# Side-chain changes in a minibinder against the CHD2 chromodomain

A surface that mixes exposed hydrophobic side chains with both acids and bases poses a double problem: a binder must cover the nonpolar groups while accommodating the charges beside them. The site studied here, on a chromodomain of human chromodomain-helicase-DNA-binding protein 2 (CHD2), was of this kind. All structures and effects on binding were assessed by computation, and none was measured.

Target sequence: ETIEKVLDSRLGKKGATGASTTVYAIEANGDPSGDFDTEKDEGEIQYLIKWKGWSYIHSTWESEESLQQQKVKGLKKLENFKKKEDEIKQWLG

Starting minibinder, 77 residues: NPPNLSLKQEVELLGRIIRIILRRGGVYNEEVEELIEEVLDVMEKHGIDPEIVMEKIRSMKSAEEILEYLIEIARNQ

Folding the sequences together gives this model.
Amino acid sequence: ETIEKVLDSRLGKKGATGASTTVYAIEANGDPSGDFDTEKDEGEIQYLIKWKGWSYIHSTWESEESLQQQKVKGLKKLENFKKKEDEIKQWLG
Amino acid sequence: NPPNLSLKQEVELLGRIIRIILRRGGVYNEEVEELIEEVLDVMEKHGIDPEIVMEKIRSMKSAEEILEYLIEIARNQ
């Protein structure tokens, strides 16, 4: 799979990533991050990934670790997104 | 394979993605335009004439206003 765009970032429940996080999977089965409790659950930074060759409805939340483990192509797009986020945070700082 | 979604379900789910992108400060950006076109394609697939919908949304000034209208149409089918 190849990353086309990174649409967003969030602090999500660790492991609430992948195919279960599409908007239609959430409609059918519930949000795997829906009971996330920052006091009780471990969190991680997750990115909403638009996949090359797939429509936007198939976008998934992924962690950088999960993307690296899957050996996806296009990780430079994630690096660029993170760089832009860091610049924005410093500017607002 | 995508699941079998009603017009209402598909438009509402695409709308959730549009609102995520808009929250990040994107107004009339390329991603929002692509998503609105996808909503119109879904509506045409379900028998709604896209020219009628486009005529109505041309007068609207924001992506949020357009999305609310599209969701309303989908709910009334």

The binder met the target through its N-terminal loop and first two helices. Mutations always refer to binder residues. Each mutant was made from, and compared with, the current lead, initially the starting design.

## P2L

P2L was disfavored by the calculation. Binder P2, in the N-terminal loop, had rested against target H58, whereas the mutant could not be placed reliably on the target. Leucine is also nonpolar, so the loss of proline's backbone restraint may have been what mattered.

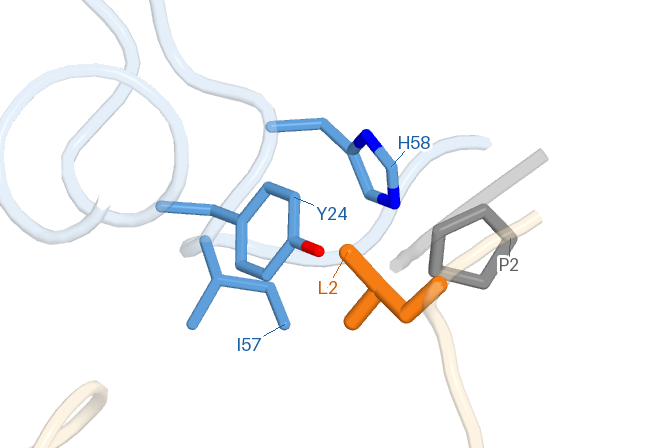
P2L, with the old side chain in gray, the new one in orange and target Y24, I57 and H58 in blue. In every panel, a dashed line is a polar contact in that particular model; the text counts only contacts that most of the models share.

## P2T/R24N/E31D/E38L

P2T/R24N/E31D/E38L was predicted to bind more weakly. Besides the loop proline, it replaced helix 1 R24, which had formed salt bridges with target D8 and E85, and helix 2 E31 and E38, which had engaged target K5 and S55, respectively. No dependable binding mode emerged. Lost polar pairings were a plausible cause, although no single mutation could be blamed.

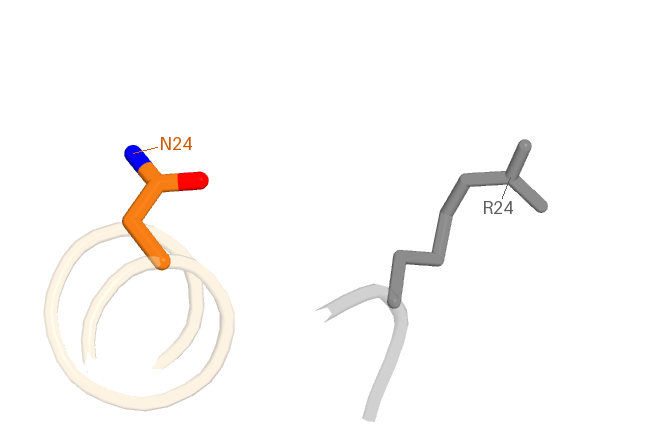
R24N, with the previous binder superimposed on the new pose and no target residue near enough to draw.

## P3M/E10W/R24L/E31L

P3M/E10W/R24L/E31L scored below the current lead. Binder P3 had lain against target Y24, while E10 in helix 1 had no regular partner. The mutant's placement was uncertain, but leucines could not reproduce the salt bridges of binder R24 and E31, which may have contributed.

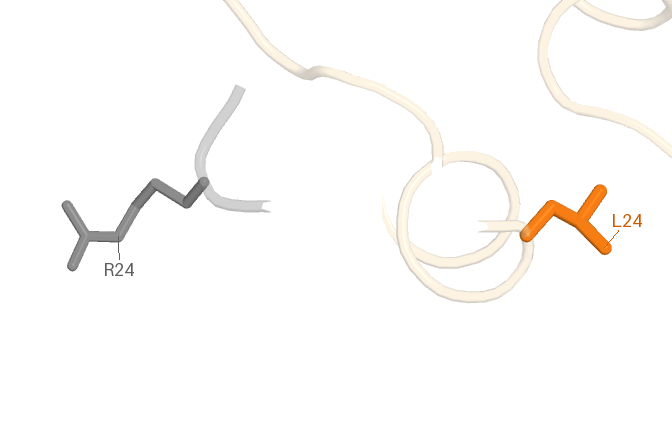
R24L, with the earlier binder overlaid on the new pose and no target residue within drawing range.

## P3N/I20N/E31W/L35Y

P3N/I20N/E31W/L35Y was a poorer predicted binder. Polar asparagines replaced binder P3, which had contacted target Y24, and I20, which had contacted target D8 and L48. Helix 2 meanwhile received large rings at positions facing target K5 and Y56. Lost nonpolar contact and crowding were both possible, but the complex was too uncertain to distinguish them.

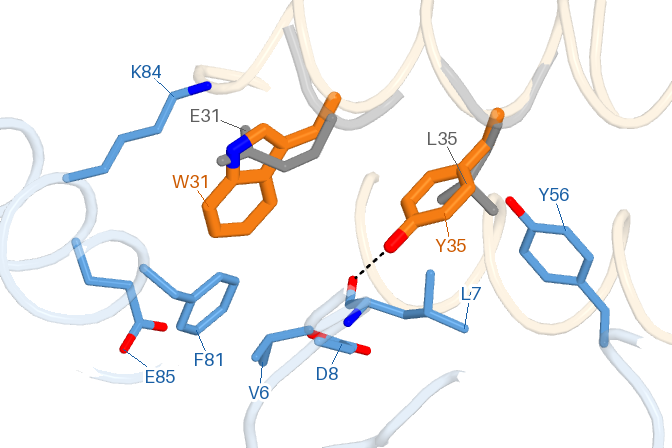
E31W/L35Y with target V6, L7, D8, Y56, F81, K84 and E85, the previous binder superimposed on the new pose.

## L13M

L13M was expected to hurt binding. In helix 1, L13 had sat against V23, Y24 and E27 of a target helix, and no trustworthy arrangement was obtained with methionine. Its longer, more flexible side chain may have been hard to accommodate so close to the target.

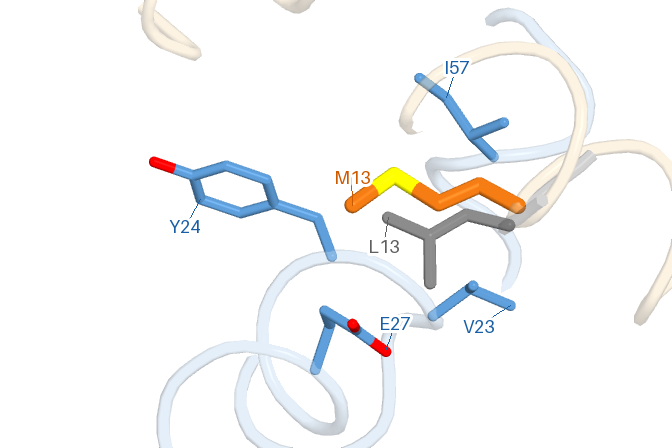
L13M beside target V23, Y24, E27 and I57.

## I20M

The calculation disfavored I20M, and the starting design remained the current lead. Binder I20 had reached from helix 1 to target D8 and L48, while the mutant's contacts could not be assigned with confidence. Since methionine preserved hydrophobicity, the branched shape of isoleucine may have been the useful feature.

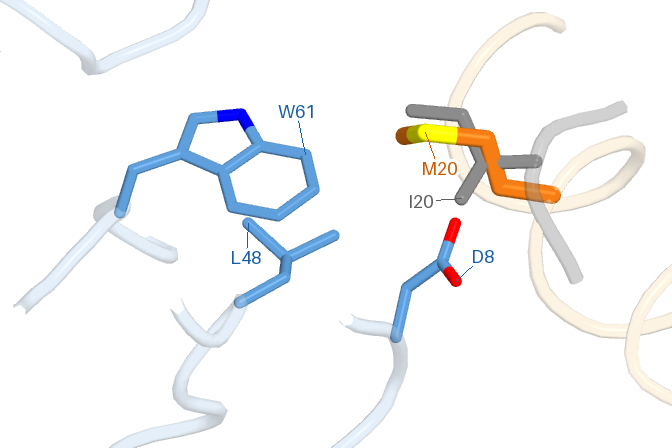
I20M beside target D8, L48 and W61.

## V27E

V27E was predicted to bind more tightly and became the current lead. Neither valine nor glutamate at this helix 2 position contacted the target consistently. Further along the helix, binder E34 came against target Y56 and binder E38 gained a hydrogen bond to that tyrosine's backbone, while binder E31 lost its salt bridge with target K5. This suggested an indirect effect on how the helix was seated.

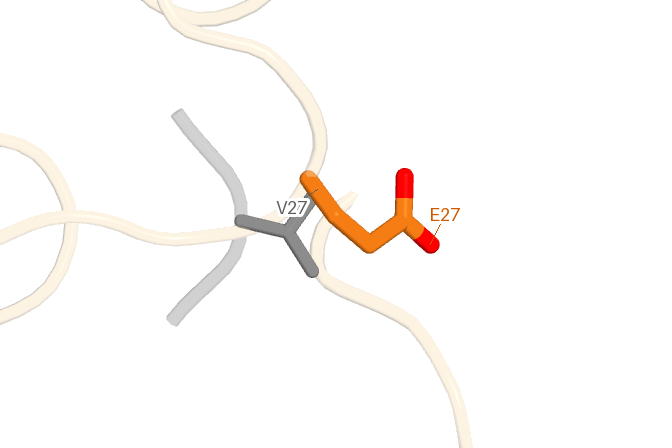
V27E, with no target residue close enough to be shown.

## P2K/P3F/M43L/E68D

P2K/P3F/M43L/E68D scored far below the current lead. Binder P2 and P3 had contacted target H58 and Y24, whereas M43 in helix 2 and E68 in helix 4 had no stable target partners. The mutant lacked a well-defined binding mode. Removing both prolines may have loosened the loop, although effects of the other mutations could not be excluded.

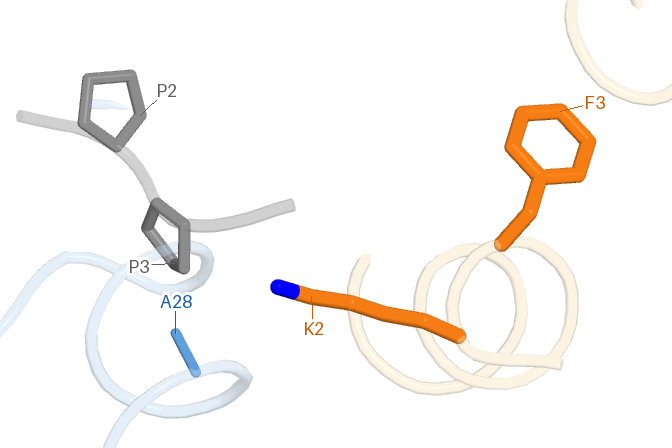
P2K/P3F with target A28, the earlier binder overlaid on the new pose.

## E31I

E31I was favored by the calculation and was carried forward. Binder E31 had lain against target K5 and L7, by now without a salt bridge. Isoleucine kept both contacts and added target Y56, suggesting that a branched hydrocarbon suited this largely nonpolar spot better than an unpaired carboxylate. Elsewhere, binder E27 gained a salt bridge with target K84 and binder Y28 met target L7, although binder E34 lost its packing against target Y56.

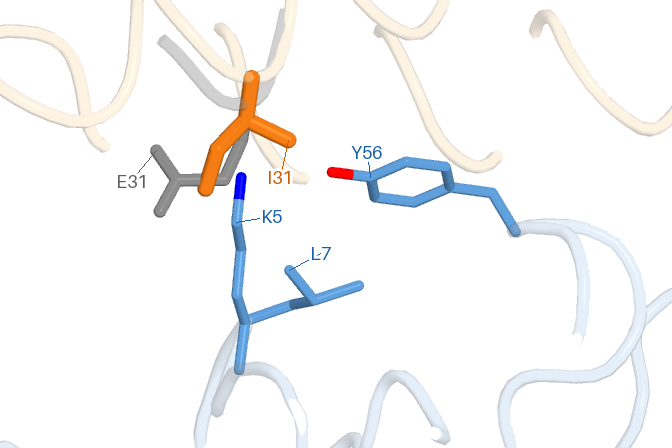
E31I among target K5, L7 and Y56.

## P2S/R24W/E34F

P2S/R24W/E34F was predicted to bind much more weakly. Along with the loop proline, it removed binder R24, which had lain against target F81 and paired with D8 and E85, and binder E34, which had paired with target K5 and hydrogen-bonded to Y56. No reliable complex resulted. The aromatic replacements could not supply those salt bridges, a loss that may have outweighed any relief of repulsion between binder E34 and target E4.

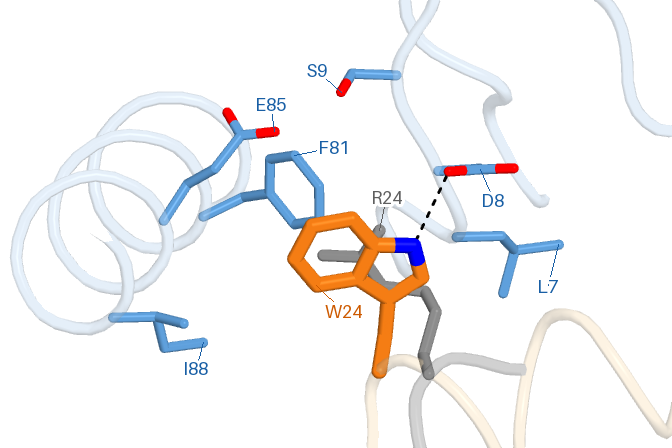
R24W with target L7, D8, S9, F81, E85 and I88.

## L35V/I36V/P50A/Y69E

L35V/I36V/P50A/Y69E scored above the current lead and replaced it. Only binder position 35, in helix 2, contacted the target steadily, with valine meeting target Y56 as leucine had. Positions 36, 50 and 69, in helices 2, 3 and 4, stayed out of the interface. Binder E34 regained its packing against target Y56, perhaps because valine left more room, but the contacts did not establish which mutation helped.

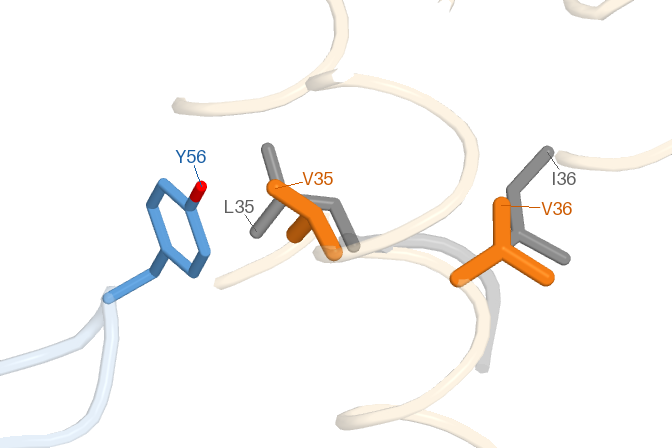
L35V/I36V with target Y56.

## L14D/I21W/R24Q

L14D/I21W/R24Q was strongly disfavored by the calculation. Along helix 1, L14 had covered target Y56 and I57, I21 had met target L7, and R24 had bridged target D8 and E85. The mutant could not be positioned with any certainty. A carboxylate facing nonpolar groups, an oversized ring and the missing positive charge were all possible causes.

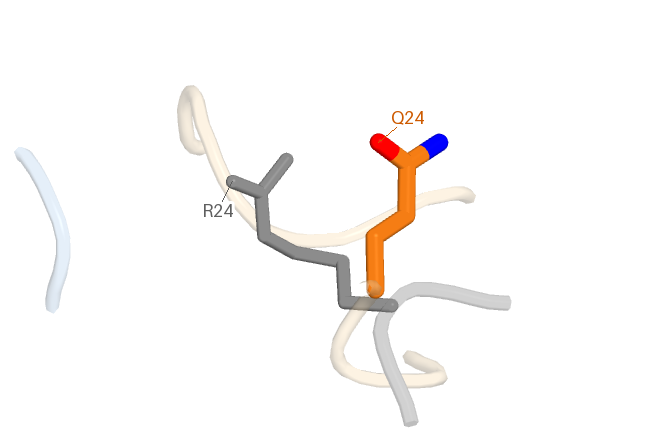
R24Q, with the previous binder superimposed on the new pose and no target residue near enough to show.

## E10Q/I17L/I21L

E10Q/I17L/I21L was a better predicted binder and became the current lead. Binder E10 had only grazed target I57, whereas Q10 settled against it. The leucines kept the isoleucines' partners: target V23 and Y56 for position 17, and target L7 for position 21. Binder L5 and L13 picked up target Y24 and E27, respectively, and binder E38 hydrogen-bonded to the backbone of target I57, while binder I20 lost target L48. Together, the neutral amide and altered branching may have improved the fit of helix 1.

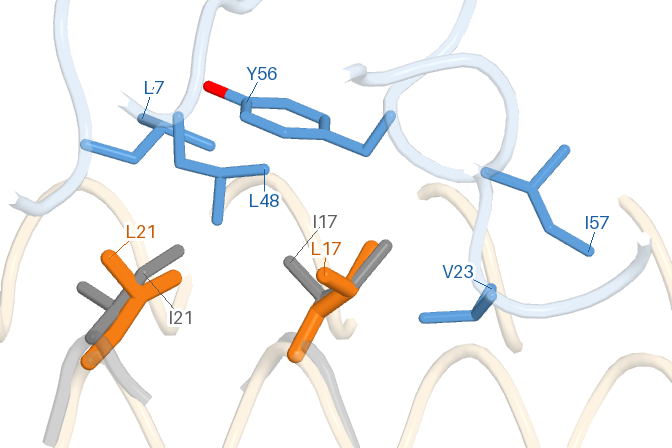
I17L/I21L with target L7, V23, L48, Y56 and I57.

## I57V

I57V left predicted binding essentially unchanged and was not retained. Binder position 57 lay in helix 3 and had no persistent target contact with either side chain, consistent with a trimmed methyl group mattering little there.

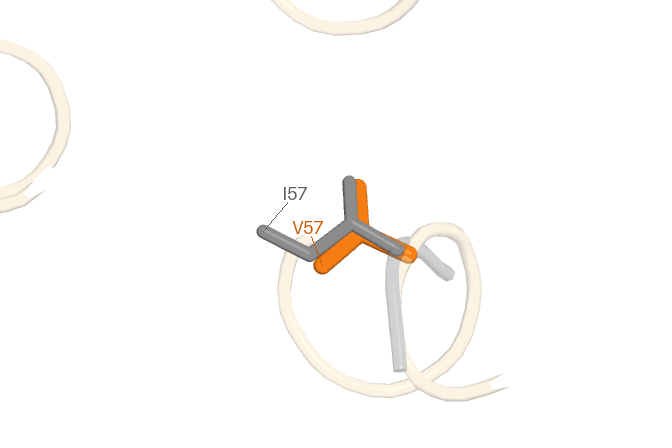
Binder I57V, with no target residue within drawing range.

## L13A

L13A was expected to help binding and was kept. Binder L13 had contacted target V23, Y24 and E27. Alanine retained V23 and E27 and exchanged Y24 for target I57, while binder L17 lost target V23. Given the poorer result for methionine in the starting design, a small side chain here may have let helix 1 sit more comfortably against the target.

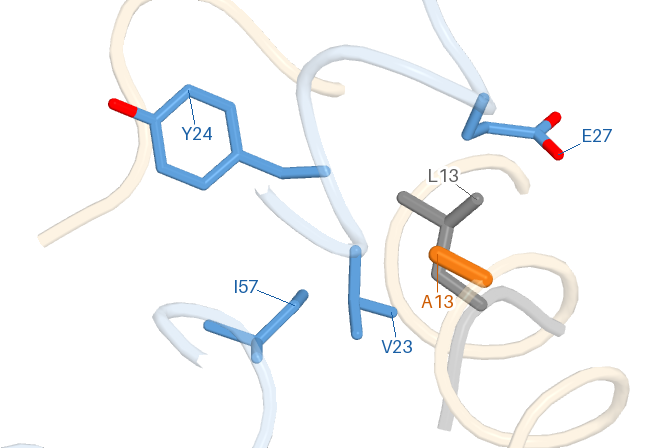
L13A beside target V23, Y24, E27 and I57.

## A13L/L17I/L21I/V35L

A13L/L17I/L21I/V35L, which restored four starting residues, was a much poorer predicted binder. All four still reached the target: L13 exchanged target E27 for Y24, I17 exchanged target L7 for V23, and I21 and L35 kept target L7 and Y56, respectively. However, binder P2, Y28 and E34 lost their respective packing against target Y24, L7 and Y56. New contacts from binder E27 to target K84 and from binder Y28 to the backbone of target V6 apparently did not compensate. The combined shape of these side chains seemed to matter beyond their hydrophobicity.

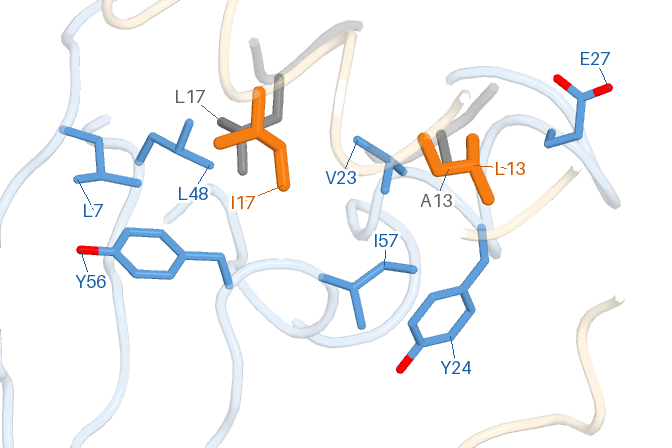
A13L/L17I with target L7, V23, Y24, E27, L48, Y56 and I57.

## I48V

I48V scored about level with the current lead, which stayed in place. Neither isoleucine nor valine at this binder loop position engaged the target steadily, so the interface probably had little to gain or lose.

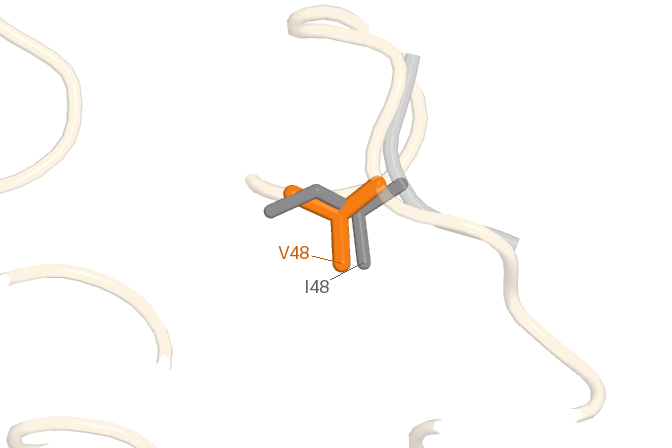
I48V, with no target residue close enough to appear.

## The final design and what the predictions favored

The best design overall was the lead established by L13A, carrying E10Q/L13A/I17L/I21L/V27E/E31I/L35V/I36V/P50A/Y69E. It was predicted to bind far more tightly than the starting design, and its interface was modelled with confidence.

Final sequence: NPPNLSLKQQVEALGRLIRILLRRGGEYNEIVEEVVEEVLDVMEKHGIDAEIVMEKIRSMKSAEEILEELIEIARNQ

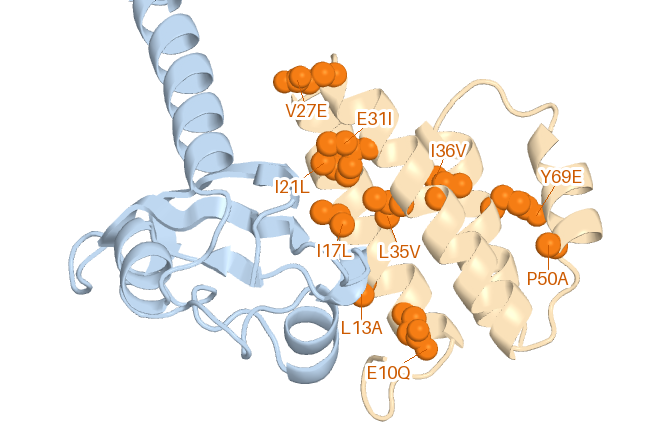
The whole final complex, with the target in pale blue, the binder in pale orange and side chains that differ from the start as orange spheres.

The predictions favored aliphatic side chains of modest size over target L7, Y56 and I57, supplied by binder L14, L17, L21, I31 and V35, with a small residue at binder position 13 facing target V23. Single mutants supported alanine at 13, isoleucine at 31 and isoleucine over methionine at 20. The other choices, including binder Q10 against target I57, were tested only in combination. A proline-rich binder loop covered target Y24 through P2, P3 and L5.

Around this nonpolar center, the favored design matched the target's charges. Binder R16 paired with target E27, and binder R24 with target D8 and E85. Binder glutamates 27 and 34 paired with target K84 and K5, and binder E38 hydrogen-bonded to target S55 and the adjacent backbone. Every mutant lacking R24 fared worse, although it was never changed alone.

The calculations argued against replacing binder P2 and against methionine at 13 or 20. On the weaker evidence of combined mutations, they also discouraged polar residues at binder positions 14 and 20, and bulky aromatics at 21, 24, 31, 34 and 35, where the target appeared to prefer compact packing or a complementary charge.